# Editing a minibinder against a Rhodococcus flavin reductase-like protein

The starting design was a 77-residue minibinder, modelled with a helix, a strand and their connecting loops against a flavin reductase-like domain-containing protein from an unclassified Rhodococcus.

Target: MKSMESHETPMAFNASMLRKSFGHVPSGVVALCALVDEEPVGTVLSTFIPVSLDPPLVAVSLQNGSRTWNTLRDRPRLGVTILSESQGIIARSLAAPGPDRFKDVDYAAFDSDAIRIGGGVGYFECALRSEHQAGDHVLAVMDVHSVDVVTPRLPLVFHCSDFVAIGGKQTAA

Starting binder: MTVKQRLLYKLLQKIGDFSSNPEAIASSNNTFIQVFISEDKAKSYVKEIKSDFDSSDYKLTMKKKSNGKYQVTVKVL

On the binder's first helix, L11, L12 and I15 rested against the target around A108 and R116. Binder loop residue D17 formed salt bridges with target R116 and R153. In the binder's first strand, F32 lay against target F110, I33 paired backbones with target A109, and V35 touched target Y107.

All structures and effects on binding here are computed estimates, not measurements. Each round edited the best design so far, called the reference.

## Round 1: S to E at position 19, I to F at 25, Q to N at 71

Predicted binding was about unchanged, and the edits were dropped. Binder loop position 19 traded a hydrogen bond to target D148 for a salt bridge with target R153. On the second helix, the larger F25 additionally reached target Y123, while binder position 71 still lacked a steady partner.

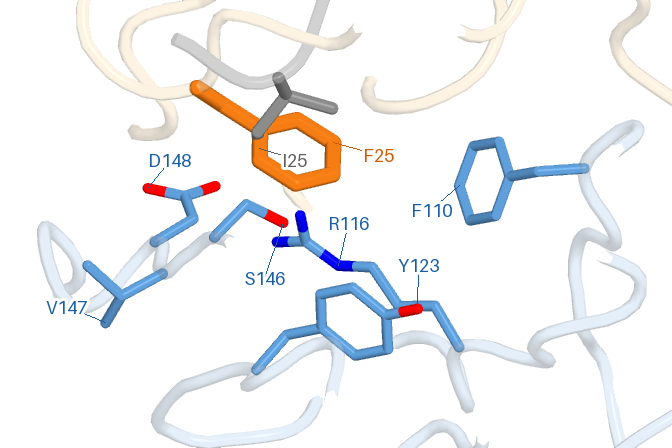
I to F at position 25 near target F110, Y123 and D148, with the old side chain gray, the new orange and target residues blue. The close-ups each come from a single predicted structure, whose polar contacts are dashed; some don't hold up in repeat predictions, and the text doesn't count them.

## Round 2: N to E at position 29, Q to R at 34, V to L at 35

This variant ranked far worse. Binder loop residue N29 had touched target F110, while strand residues Q34 and V35 met target Y107. No reliable placement emerged to show which edit mattered.

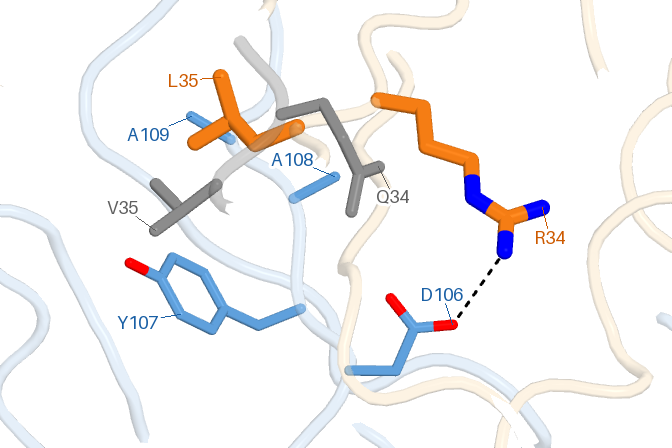
V to L at position 35 and Q to R at 34, near target Y107 and A109.

## Round 3: N to E at position 29, V to L at 35, K to R at 69

Predicted binding was far weaker, with no dependable pose. On the binder's third strand, K69 had formed a salt bridge with target D100. Arginine retains the charge, so suspicion fell on the edits shared with round 2.

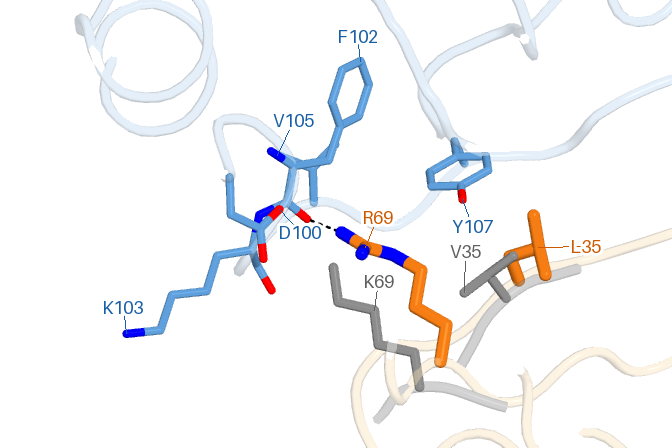
K to R at position 69 and V to L at 35, near target D100, K103 and Y107.

## Round 4: N to V at position 21, I to R at 25, K to H at 65

The design underperformed badly in silico, and its placement was uncertain. Binder N21 and I25 had contacted target D148, and second-strand K65 had paired with target E39. Histidine, shorter and mostly neutral, could have lost that salt bridge.

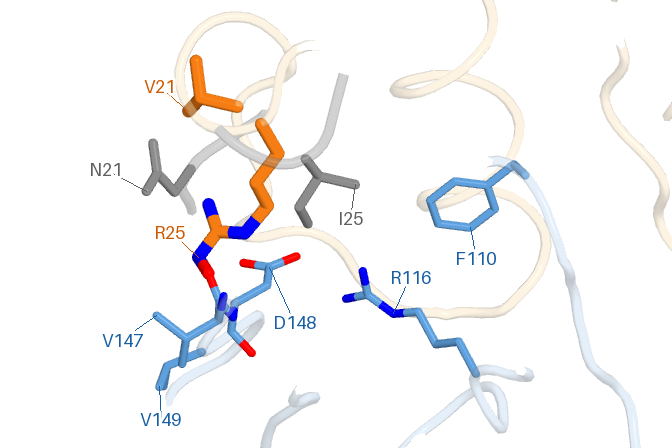
I to R at position 25 and N to V at 21, near target F110 and D148.

## Round 5: S to L at position 19, V to L at 35, S to Y at 66

By the score, this was far inferior, and no clear pose emerged. Leucine could not reproduce binder S19's hydrogen bond to target D148, and loop residue S66 had only grazed target E39. Leucine at binder position 35 again accompanied a large drop.

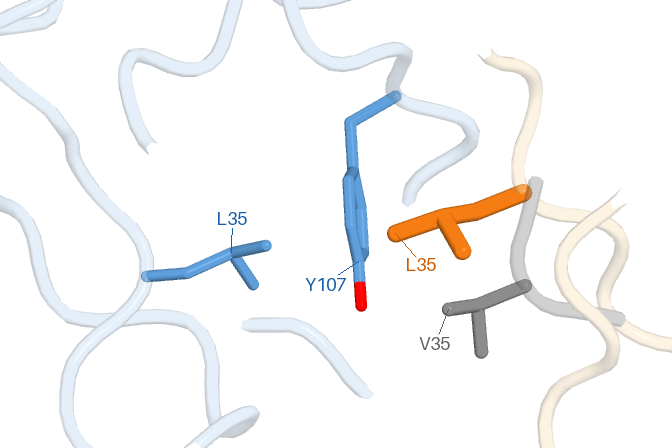
V to L at position 35, near target L35 and Y107.

## Round 6: F to V at position 18, I to L at 25, K to R at 65

The variant ranked about level, so the reference stayed. Binder R65 preserved the salt bridge to target E39, suggesting that either long cation served. Binder L25 kept target D148 but lost F110, and loop position 18 remained peripheral.

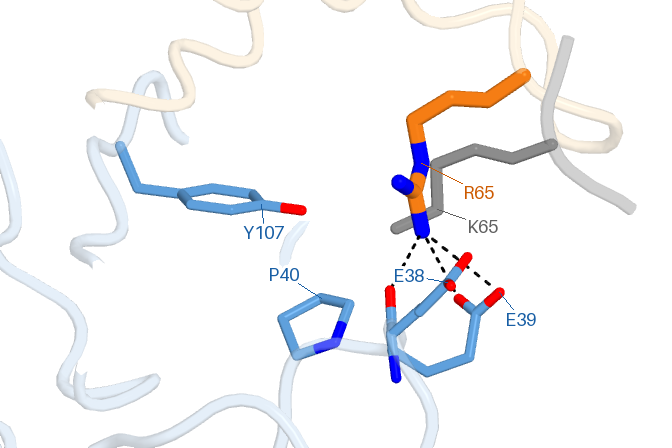
K to R at position 65, near target E38 and E39.

## Round 7: L to H at position 12, F to V at 32

Predicted binding weakened. Binder L12 had rested on target R116, and F32 on target F110. A polar ring and a smaller side chain may have covered these less well, though the pose was unreliable.

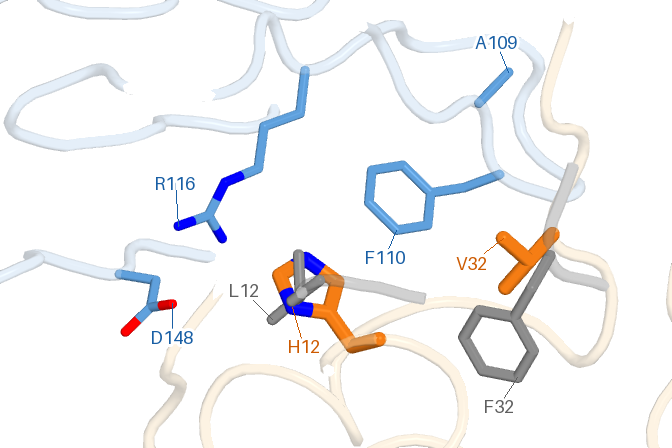
L to H at position 12 and F to V at 32, overlaid on the reference pose near target F110 and R116.

## Round 8: S to R at position 19, K to H at 69

The pair ranked worse and could not be placed with confidence. Binder R19 may have been repelled by target R153, and H69 probably could not sustain lysine's salt bridge to target D100.

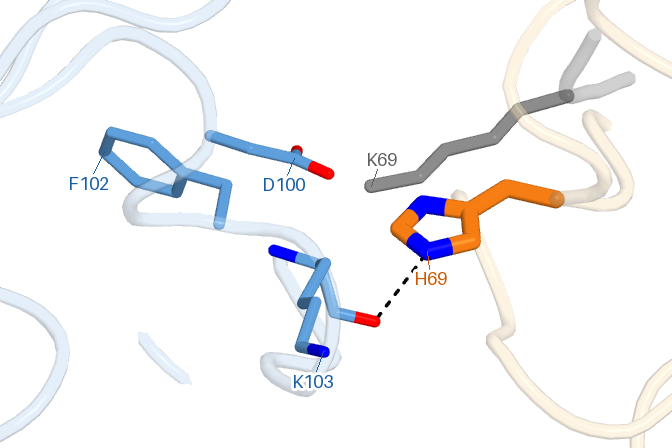
K to H at position 69, near target D100, F102 and K103.

## Round 9: I to Y at position 15, G to S at 16, N to G at 29

These edits underperformed in silico, leaving the pose unsettled. Binder I15 had nestled against target D106, Y107, A108 and G118, where tyrosine may have been too bulky. Serine could also have strained the loop where binder G16's backbone bonded to target R153.

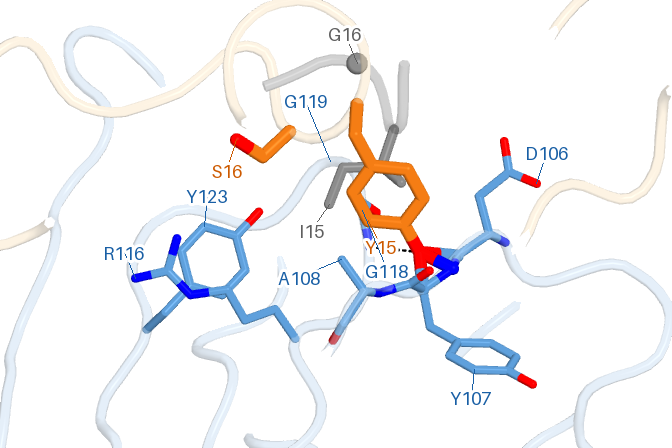
I to Y at position 15 and G to S at 16, near target A108 and G118.

## Round 10: L to Y at position 11, L to V at 12, I to V at 33

The result was inferior by the score, without a trustworthy pose. Tyrosine added bulk where binder L11 had met target A108, while the shorter valines may have loosened packing on target R116 and A109.

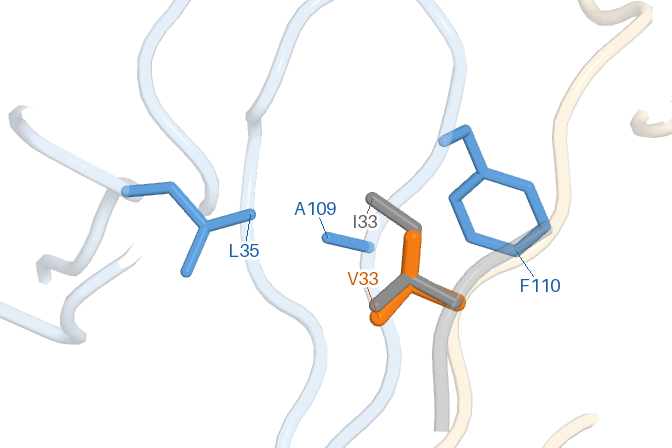
I to V at position 33, near target A109 and F110.

## Round 11: L to N at position 12, I to W at 15, D to E at 17

Predicted binding was much weaker, and the placement doubtful. Asparagine replaced a nonpolar contact, and tryptophan may have crowded target G118. Glutamate kept the charge, but its length could have misaligned the bridges to target R116 and R153.

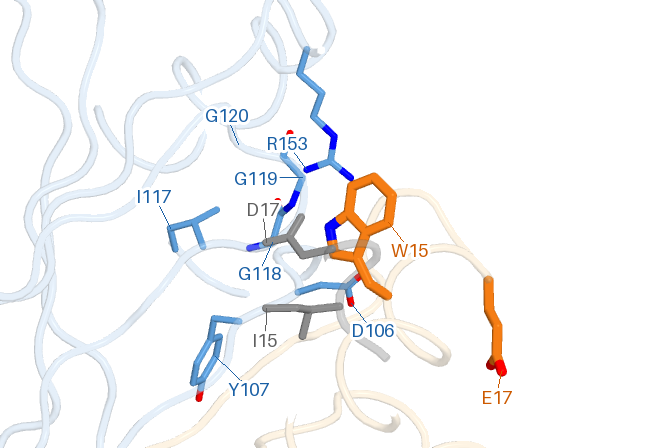
D to E at position 17 and I to W at 15, overlaid on the reference pose near target G118 and R153.

## Round 12: V to Y at position 35, N to E at 67

This design ranked far worse, with no credible pose. Binder loop residue N67 had brushed target E39, which might repel glutamate. Every enlargement of binder V35 had also accompanied a steep fall, suggesting limited room beside target Y107.

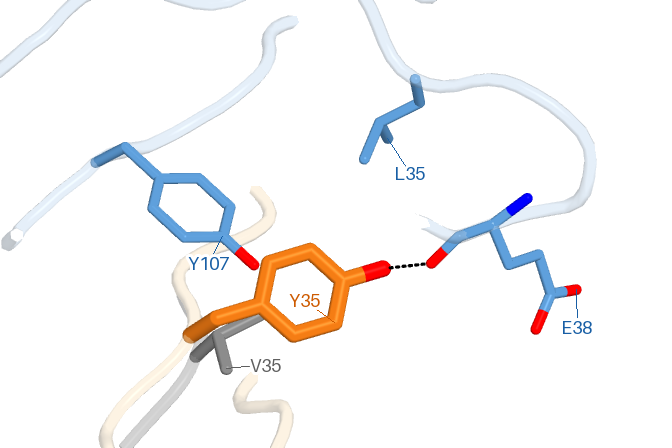
V to Y at position 35, near target L35, E38 and Y107.

## Round 13: L to V at position 11, A to N at 24, S to A at 66

The variant outperformed the reference in silico and replaced it. The edited residues' contacts did not explain why: V11 only grazed target A108, and neither second-helix N24 nor loop residue A66 had a steady partner. Elsewhere, binder N29 gained hydrogen bonds to target S112 and E125, and I15 reached target R116, perhaps because the binder had settled differently.

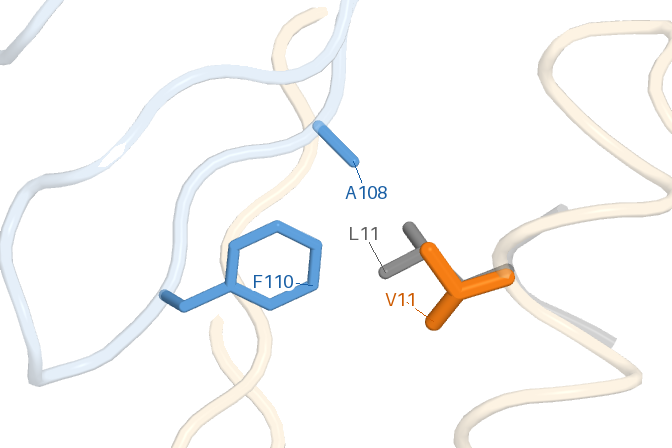
L to V at position 11, near target A108 and F110.

## Round 14: I to V at position 15, N to L at 29, I to V at 33

Against the new reference, predicted binding was far weaker and the pose unresolved. Leucine could not make binder N29's side-chain hydrogen bonds, and the valines offered less surface to target A108 and A109.

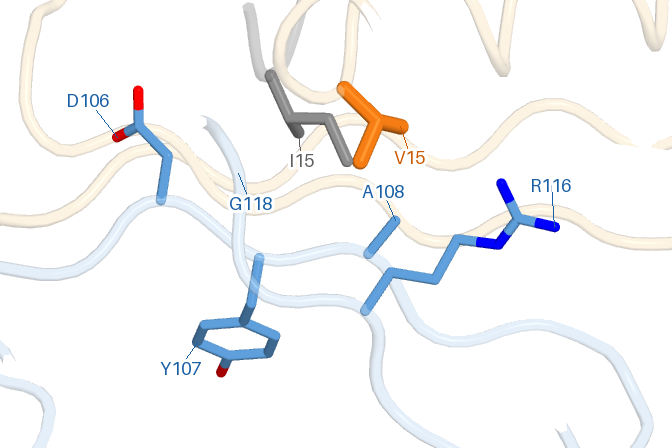
I to V at position 15, near target A108, R116 and G118.

## Round 15: Q to R at position 34, F to E at 36, K to R at 69

This combination ranked better and became the reference. Binder Q34 had made only glancing contact, and F36 no steady contact. Now R34 paired backbones with target A109 and E36 with target Y107, suggesting a shifted, longer strand pairing. Binder position 69 left the backbone of target F102 for target D104, V105 and a salt bridge with D106.

Both arginines had appeared in the poor variants of rounds 2 and 3, a warning against judging one edit by its group.

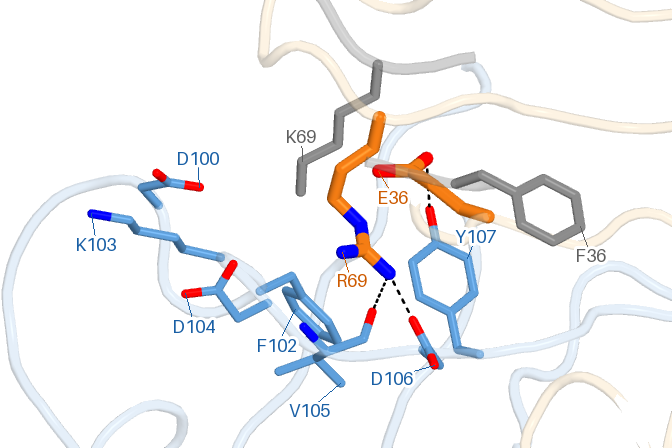
K to R at position 69 and F to E at 36, near target D104, D106 and Y107.

## Round 16: L to F at position 8, Q to F at 71

The pair was superior by the score and was carried forward. On the binder's first helix, F8 kept leucine's contact with target F110. On the third strand, F71 lay against target L35, whereas glutamine had skimmed target E38. Either ring may have helped by burying nonpolar surface. Binder K63 also gained a salt bridge with target E38.

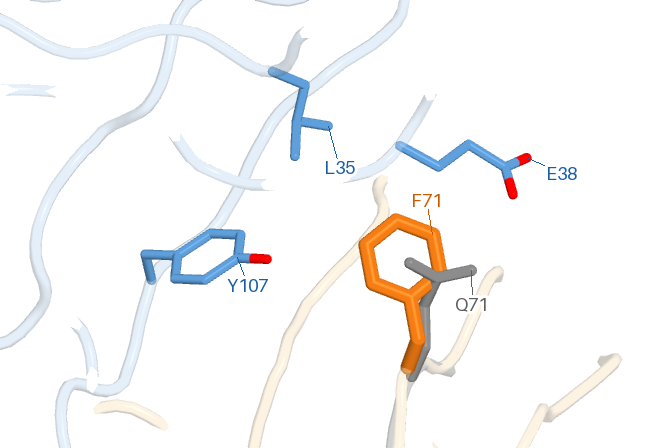
Q to F at position 71, near target L35, E38 and Y107.

## Round 17: F to N at position 32, R to L at 69

The variant underperformed heavily in silico, lacked a convincing pose and was dropped. Asparagine removed the binder ring against target F110 and D111, and leucine removed the charge paired with target D106. Either loss could explain the fall.

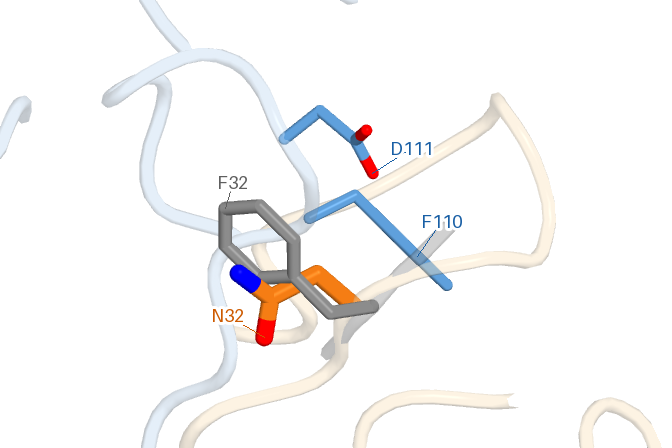
F to N at position 32, overlaid on the reference pose near target F110 and D111.

## The final design

The best design came from round 16, combined the edits of rounds 13, 15 and 16, and ranked far better than the start, with a confidently predicted interface.

Final binder: MTVKQRLFYKVLQKIGDFSSNPENIASSNNTFIRVEISEDKAKSYVKEIKSDFDSSDYKLTMKKKANGRYFVTVKVL

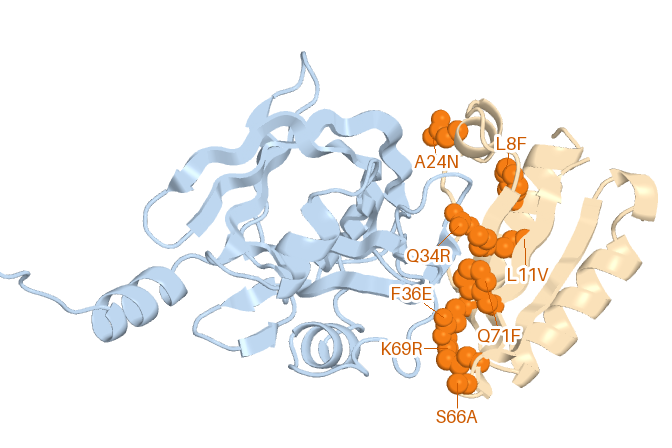
The final complex, with the target pale blue, the binder pale orange and side chains that differ from the start as orange spheres.

## What this target wants from a binder

The predictions favored a binder strand paired with target Y107 and A109, here through E36 and R34. Around it they favored nonpolar cover: binder F8, L12, F32 and I33 on target F110, I15 between target A108 and G118, and F71 on target L35. They also favored complementary charges, with binder D17 facing target R116 and R153, and binder R34, K63, K65 and R69 facing target D113, E38, E39 and D106, respectively.

Because edits always came in groups, preferences at single positions remain inferences. On the binder, the predictions argued against enlarging V35, resizing I15, shrinking L12, F32 or I33, replacing N29, or removing the positive charge at position 65 or 69.